Client: Which surface of the target does this binder cover?

Consultant: An exposed strand and the helices beside it, on a DUF6792 domain-containing protein from Priestia. The minibinder pairs its second strand with the target's and lays two helices alongside. All structures and binding effects here are computed, not measured.

Client: The target is MQNKSLLSDSLRNKLTQLEYKGLKGKEAKITKLFKEEMGEKPPKFEIYTSEEIGVGQASGFDGAAIHFYDKERKINQVYYIFRGTEPKKDFGDVVYDALGIGVGKQNTQIDDAQEMYDVVETNINRQVKGSSLKVERYGDGHSLGGNLISTLALLKKILLT

The starting binder is MKSSESTVERSFRLTFPATTSAKEIKREYLRAMLRHAPTLEEAFEQLESVRVSQTEDTIEIVITLRVPQ

A model of the two together, with the target as the first chain:
């Protein structure tokens, strides 16, 4: 049986837009959006933000993750939402470097995204220790965040598994 | 009738079995980006959003570009 994302595409889009204002402390708003879009209460969830983890302040990376975990409903899904600054920096060379195409200059926003991913995954693994439910992972990025999400997906699933 | 915008969205989807190698996924991703622009830099400048879905069986990447016209 195919696994299905808990969040509809529309709800994922709305959460990505909400992330522009920061997701810290937005549990009630996320719950409201979920009920409006899905017609039921969300499963229990945890919010992780780059601000709380302490990454991105120097690089311009900003991100969040929402982890839904409910053993009875057989839900173990994390949704990453990443963005970064664009207009004041030219990230073209940096994206090329992260993909292994250009000169080997390190990208601080990509590094911060990787650090956030590692912290979030460590916390999820601790929370779900002993569960038979595998974590399903979803990622959304807009503009430069889209580059970060695609790069992170390639690096973490493909290069670091 | 909606007023016209100078850009439109174009979306494409890459789907891989979860067992697909890192090199194959990277190659297909870069190949897809170059299908829509003459350089990767131009393709990434047009990048509007990326959606990644990783389940036990599959990896799905949906890319949306914002292109002129």
């Amino acid at each position: 049986m195919q696994n299905k994302s808990l969040l509809s595409d529309s709800l994922r889009n709305k959460l990505t837009q909400l992330e522009y204002k920061g997701l810290k402390g937005k549990e009630a708003k996320i719950t409201k959006l979920f009920k409006e879009e899905m017609g039921e209460k969300p499963p229990k969830f945890e919010i992780y933000t780059s601000e709380e983890i302490g990454v991105g302040q120097a690089s311009g990376f900003d991100g969040a993750a929402i982890h839904f975990y409910d053993k009875e409903r057989k839900i173990n899904q994390v949704y990453y939402i990443f963005r970064g600054t664009e207009p004041k920096k030219d990230f073209g060379d940096v994206v090329y470097d992260a993909l292994g195409i250009g000169v080997g200059k390190q990208n601080t926003q990509i590094d911060d995204a990787q650090e956030m991913y590692d912290v979030v995954e460590t916390n999820i693994n601790r929370q779900v220790k002993g569960s038979s439910l595998k974590v399903e992972r979803y990622g959304d990025g807009h503009s430069l965040g889209g580059n970060l999400i695609s790069t992170l997906a390639l690096l973490k699933k493909i290069l670091l598994t | 009738m909606k007023s016209s915008e100078s850009t439109v969205e174009r979306s494409f989807r890459l789907t891989f079995p979860a067992t697909t190698s890192a090199k194959e996924i990277k190659r297909e991703y870069l190949r897809a980006m170059l299908r829509h622009a003459p350089t990767l830099e131009e393709a990434f400048e047009q990048l509007e959003s990326v959606r990644v879905s990783q389940t036990e069986d599959t990896i799905e990447i949906v890319i949306t570009l914002r292109v002129p016209q």

Each variant edits the parent, the best binder so far. Binder Ala18 has no steady contact, and Thr55 rests on target Glu136. Would you expect Ala18 to Met with Thr55 to Ala to loosen the hold?

Consultant: Yes, the predicted hold loosens, so the parent stays. No reliable placement emerges for this variant, leaving no contacts to explain why.

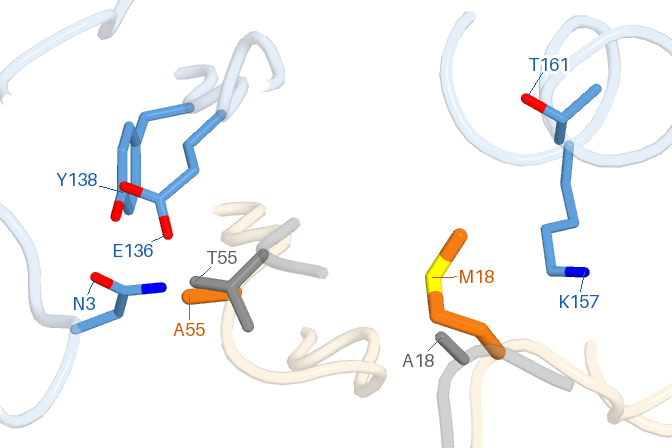
Ala18 to Met and Thr55 to Ala near target Glu136 and Lys157, with old side chains gray, new ones orange and target residues blue. Each close-up shows one of several predicted models, with close polar atoms joined by dashes; the text follows the consensus of the predictions, so the two can differ.

Client: In the first helix, binder Ile25 makes no lasting contact; in the second, Glu41 lies on target Tyr96. Does Ile25 to Met with Glu41 to Lys tighten or loosen the modelled complex?

Consultant: It tightens it, and both edits carry forward. Met25 reaches target Leu154 and Lys157, while Lys41 meets Gly92 and forms a salt bridge with Asp93. Added greasy contact and charge pairing could each contribute.

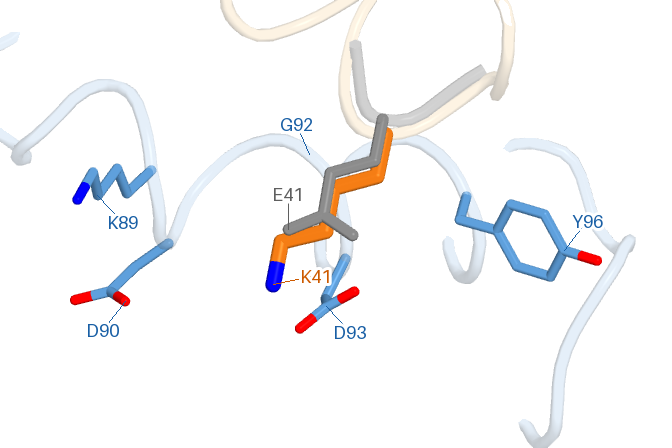
Glu41 to Lys beside target Gly92, Asp93 and Tyr96.

Client: Binder Lys26 hydrogen-bonds to target Leu99's backbone, and Glu48 pairs backbones with target Ser143. True or false: Lys26 to Arg with Glu48 to Gln strengthens binding.

Consultant: False; predicted binding weakens. Gln48 keeps the pairing, but Arg26 gives up its bond and leans on target Leu154, a possible cost.

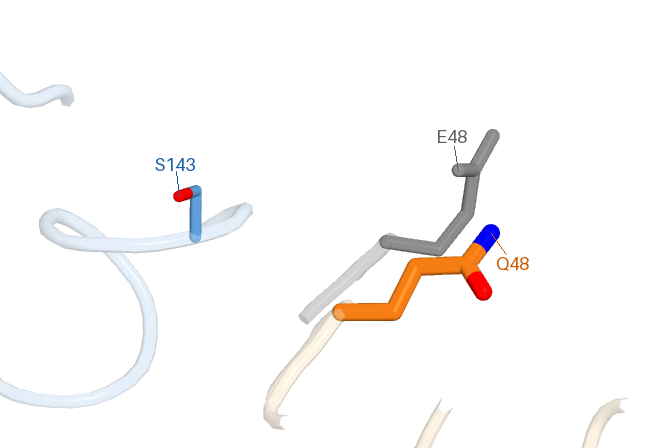
Glu48 to Gln beside target Ser143.

Client: Binder Glu45, in the second helix, touches target Gly92. Claim: the Glu45 to Lys variant and the parent bind about equally.

Consultant: False; the variant is predicted to bind worse. Lys45 only grazes target Lys89, and probably brings positive charge to an already positive loop.

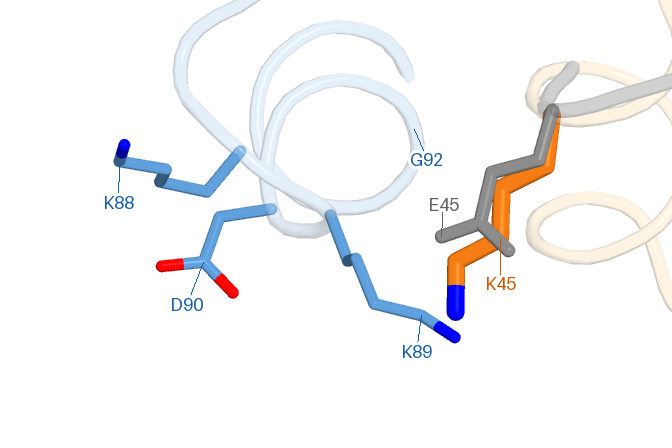
Glu45 to Lys near target Lys88, Lys89 and Gly92.

Client: On the binder's pairing strand, Arg51 bridges to target Asp9 and Asp140, hydrogen-bonds to Asn13 and lies against Arg12. Would you expect Arg51 to Lys to loosen the hold?

Consultant: No, the modelled hold tightens, making this the parent. Lys51 keeps the Asp140 bridge and Asn13 bond, loses the Asp9 bridge, and perhaps eases repulsion from Arg12. Elsewhere, binder Phe44 gains target Ile101 and Asn147, while binder Lys41 loses its salt bridge.

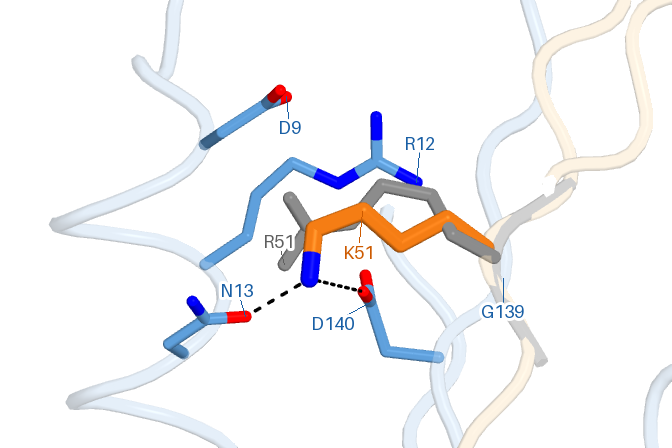
Arg51 to Lys among target Asp9, Arg12, Asn13 and Asp140.

Client: Binder Lys51 holds target Asp140 and Asn13, and Gln54 pairs backbones with target Arg137. Does Lys51 to Arg with Gln54 to Glu tighten or loosen the computed complex?

Consultant: It loosens it greatly. Arg51 regains the Asp9 bridge but crowds Arg12's charge, and Glu54 bridges to Arg137. Binder Phe44 loses target Ile101 and Asn147, which may outweigh the added bridges.

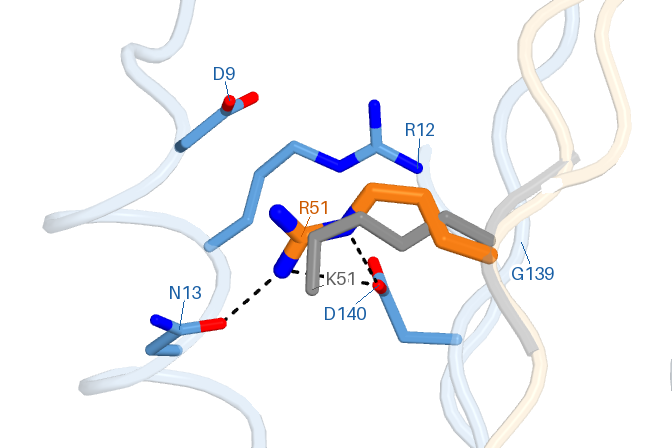
Lys51 to Arg among target Asp9, Arg12 and Asp140.

Client: Binder Leu47, in a loop, sits on target Gly146, and Gln54 lies along target Arg137. True or false: Leu47 to Met with Gln54 to Glu strengthens binding.

Consultant: False; computed binding weakens. Met47 adds target Asn147, and Glu54 again bridges to Arg137. Both Glu54 variants fall behind, suggesting that this exposed charge pair buys little, though neither tests it alone.

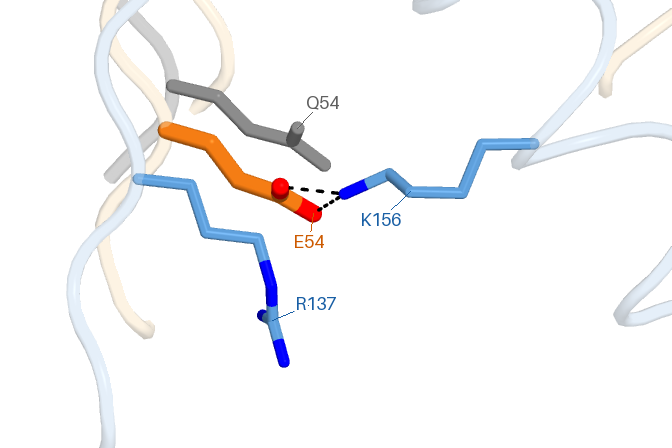
Gln54 to Glu near target Arg137 and Lys156.

Client: Binder Glu48 and Gln54 pair with target Ser143 and Arg137. Claim: the variant with Glu48 to Lys and Gln54 to Phe binds about as well as the parent.

Consultant: False; it is predicted to bind far worse. Both backbone pairings survive, and Phe54 adds target Ala153 and Leu160. However, binder Phe44 and Glu45 shed contacts, so the second helix may sit less well.

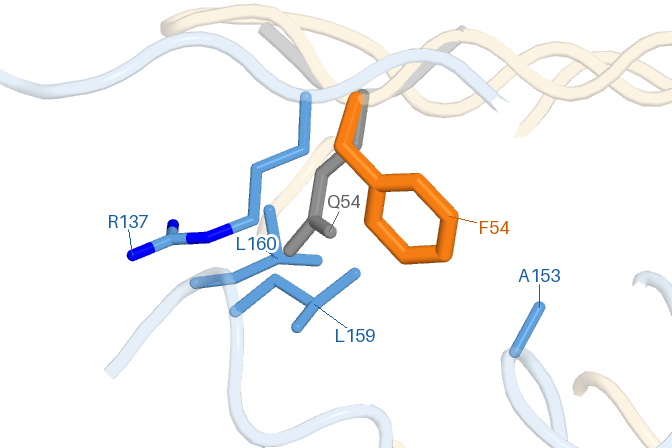
Gln54 to Phe near target Arg137, Ala153 and Leu160.

Client: Binder Leu40, in that helix, just brushes target Ile101. Would you expect Leu40 to Pro to loosen the hold?

Consultant: Yes, sharply, in the prediction. Pro40 touches target Tyr96, but binder Phe44 loses Ile101 and binder Glu45 leaves the target's lysines. Proline's rigid backbone plausibly disturbs the helix.

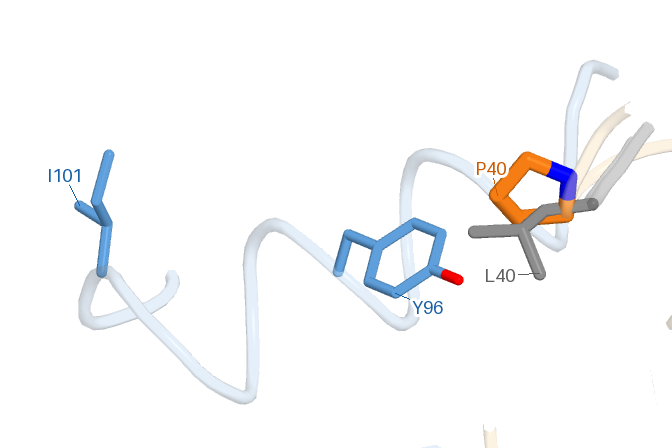
Leu40 to Pro near target Tyr96 and Ile101.

Client: In the current parent, binder Glu45 rests against target Lys88 and Lys89. Does Glu45 to Lys tighten or loosen this modelled complex?

Consultant: It loosens it greatly. Lys45 finds no stable partner, and binder Phe44 slips off target Tyr96 and Ile101. The same lone edit loses in two parents, supporting charge repulsion as the cause.

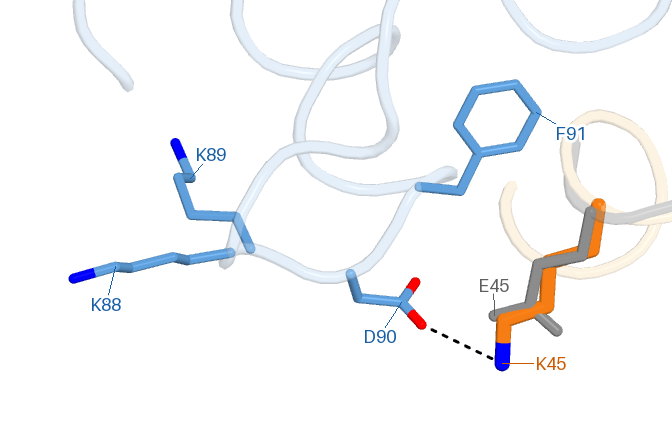
Glu45 to Lys near target Lys88 and Lys89.

Client: Binder Val50 pairs with target Gly141 and touches Gly146 and Ser150, while Lys51 bridges to target Asp140. True or false: Val50 to Ala with Lys51 to Arg strengthens binding.

Consultant: True, predicted binding improves, and both edits enter the parent. Ala50 keeps the pairing and Gly146 but releases Ser150; Arg51 bridges both aspartates again. Binder Phe44 gains target Leu99. Since lysine beat arginine alongside Val50, the smaller alanine may allow a closer fit, though it is never tested alone.

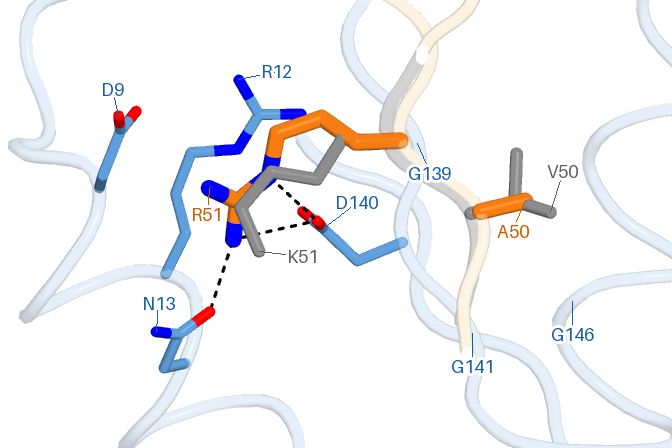
Val50 to Ala and Lys51 to Arg near target Asp9, Asp140, Gly141 and Gly146.

Client: Binder Tyr29, in the first helix, hydrogen-bonds to target Ser150 and lies against Leu154. Claim: the Tyr29 to Pro variant and the parent bind about equally.

Consultant: False; predicted binding is far worse, with no dependable pose. Proline removes the ring and hydroxyl and cannot donate a helical hydrogen bond, so both interface and fold probably suffer.

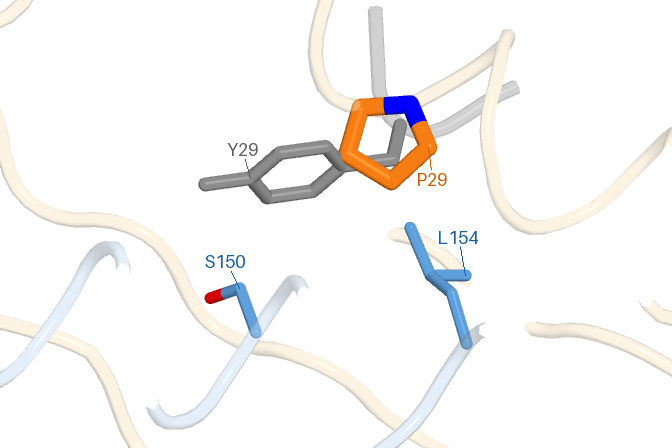
Tyr29 to Pro beside target Ser150 and Leu154.

Client: Binder Glu48 pairs with target Ser143, and Ser49 skims target Gly141, His142 and Ser143. Would you expect Glu48 to Asp with Ser49 to Gly to loosen the hold?

Consultant: Yes, the computed hold loosens. The pairing persists and Gly49 still touches only lightly, but binder Phe44 loses target Ile101 and Asn147. Aspartate and glycine both form strands poorly, which may unsettle this edge.

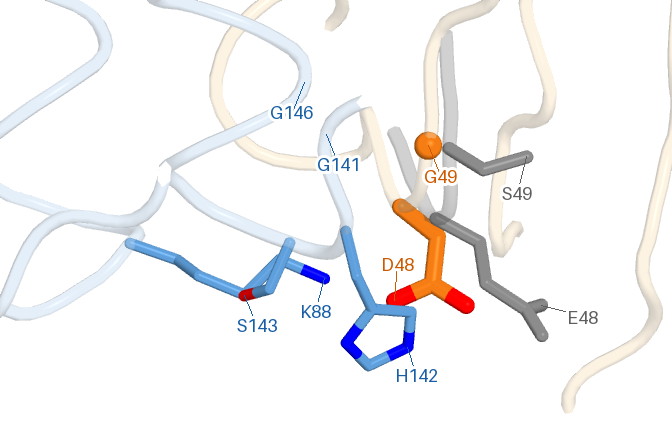
Glu48 to Asp and Ser49 to Gly near target Gly141, His142 and Ser143.

Client: Binder Glu56, in a loop, touches target Lys134. Does Glu56 to Asp tighten or loosen the modelled complex?

Consultant: Neither; it is about the same, so the parent stays. Asp56 forms a salt bridge with Lys134, but water probably competes well at this margin.

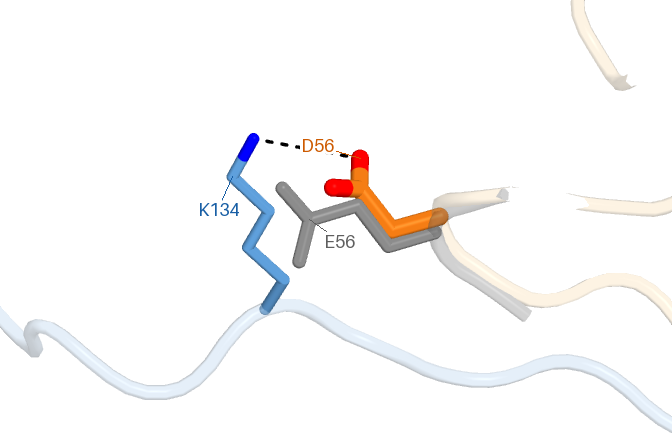
Glu56 to Asp beside target Lys134.

Client: Binder Phe44 nestles among target Gly92, Val95, Tyr96, Leu99, Ile101 and Asn147, and Glu48 pairs with target Ser143. True or false: Phe44 to Leu with Glu48 to Arg strengthens binding.

Consultant: False; predicted binding gets much weaker. Leu44 no longer reaches Tyr96, Leu99 or Ile101, probably leaving the pocket underfilled. Arg48 keeps its pairing, but its reversed charge may share the blame.

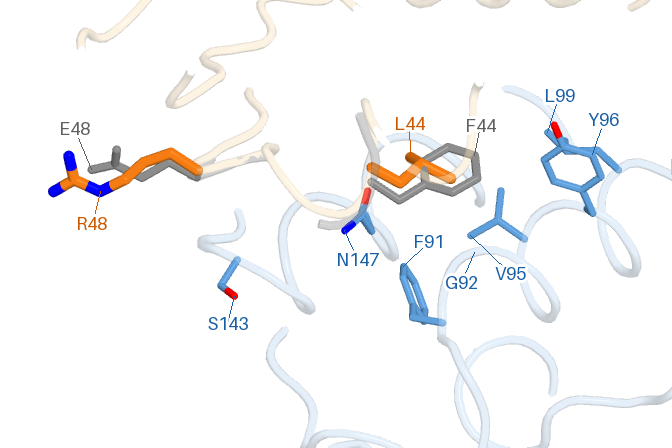
Phe44 to Leu and Glu48 to Arg near target Val95, Tyr96, Leu99 and Ser143.

Client: Binder Glu45 lies against target Lys88 and Lys89, and Arg51 holds target Asp9, Asn13 and Asp140. Claim: the variant with Glu45 to Asp and Arg51 to Tyr binds about as well as the parent.

Consultant: False; it is expected to bind far worse. The shorter Asp45 leaves the lysines to hydrogen-bond with target Gly92's backbone. Uncharged Tyr51 lies on target Arg12 and Asp140, without the salt bridges or Asn13 bond. Either loss could matter.

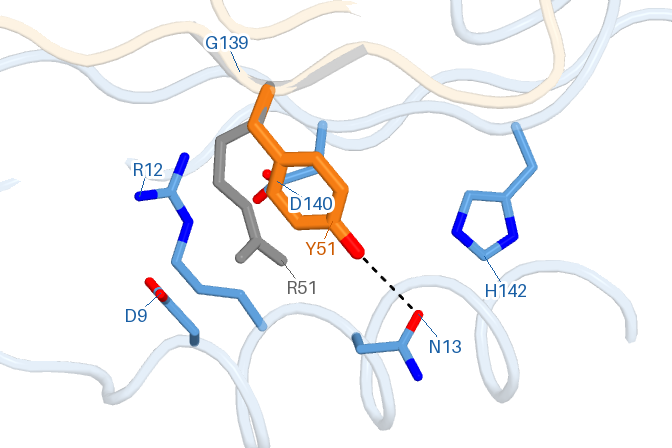
Arg51 to Tyr among target Asp9, Arg12, Asn13 and Asp140.

Client: Which design is best overall?

Consultant: The one carrying Met25, Lys41 and Ala50, with Arg51 restored. Its interface is confidently modelled, and it is predicted to bind far better than the start.

Its sequence is MKSSESTVERSFRLTFPATTSAKEMKREYLRAMLRHAPTLKEAFEQLESARVSQTEDTIEIVITLRVPQ

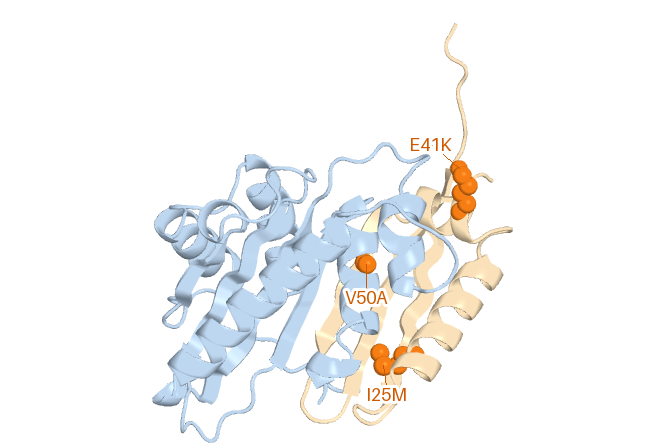
The final complex, with the target pale blue, the binder pale orange and side chains differing from the start as orange spheres.

Client: What does this target want from a binder?

Consultant: The predictions favor a strand, binder positions 48 to 54, pairing backbones with target Ser143, Gly141, Gly139 and Arg137. Position 51 suits a positive side chain facing target Asp9 and Asp140, with alanine at 50 when it is arginine.

On the binder's helices, they favor a large aromatic at 44 filling the pocket by target Val95, Tyr96, Leu99 and Ile101, and glutamate at 45 beside the target's lysines. Tyr29 and Met25 cover target Leu154, while Lys26 and Lys41 bond to target backbone, although Met25 and Lys41 are only tested together.

They disfavor helical prolines and lysine at 45. Every variant changing Glu48 or Gln54 also loses, always with a second edit. Extra peripheral salt bridges promise little, and many weaker variants share a warning sign: binder Phe44 losing touch with target Ile101.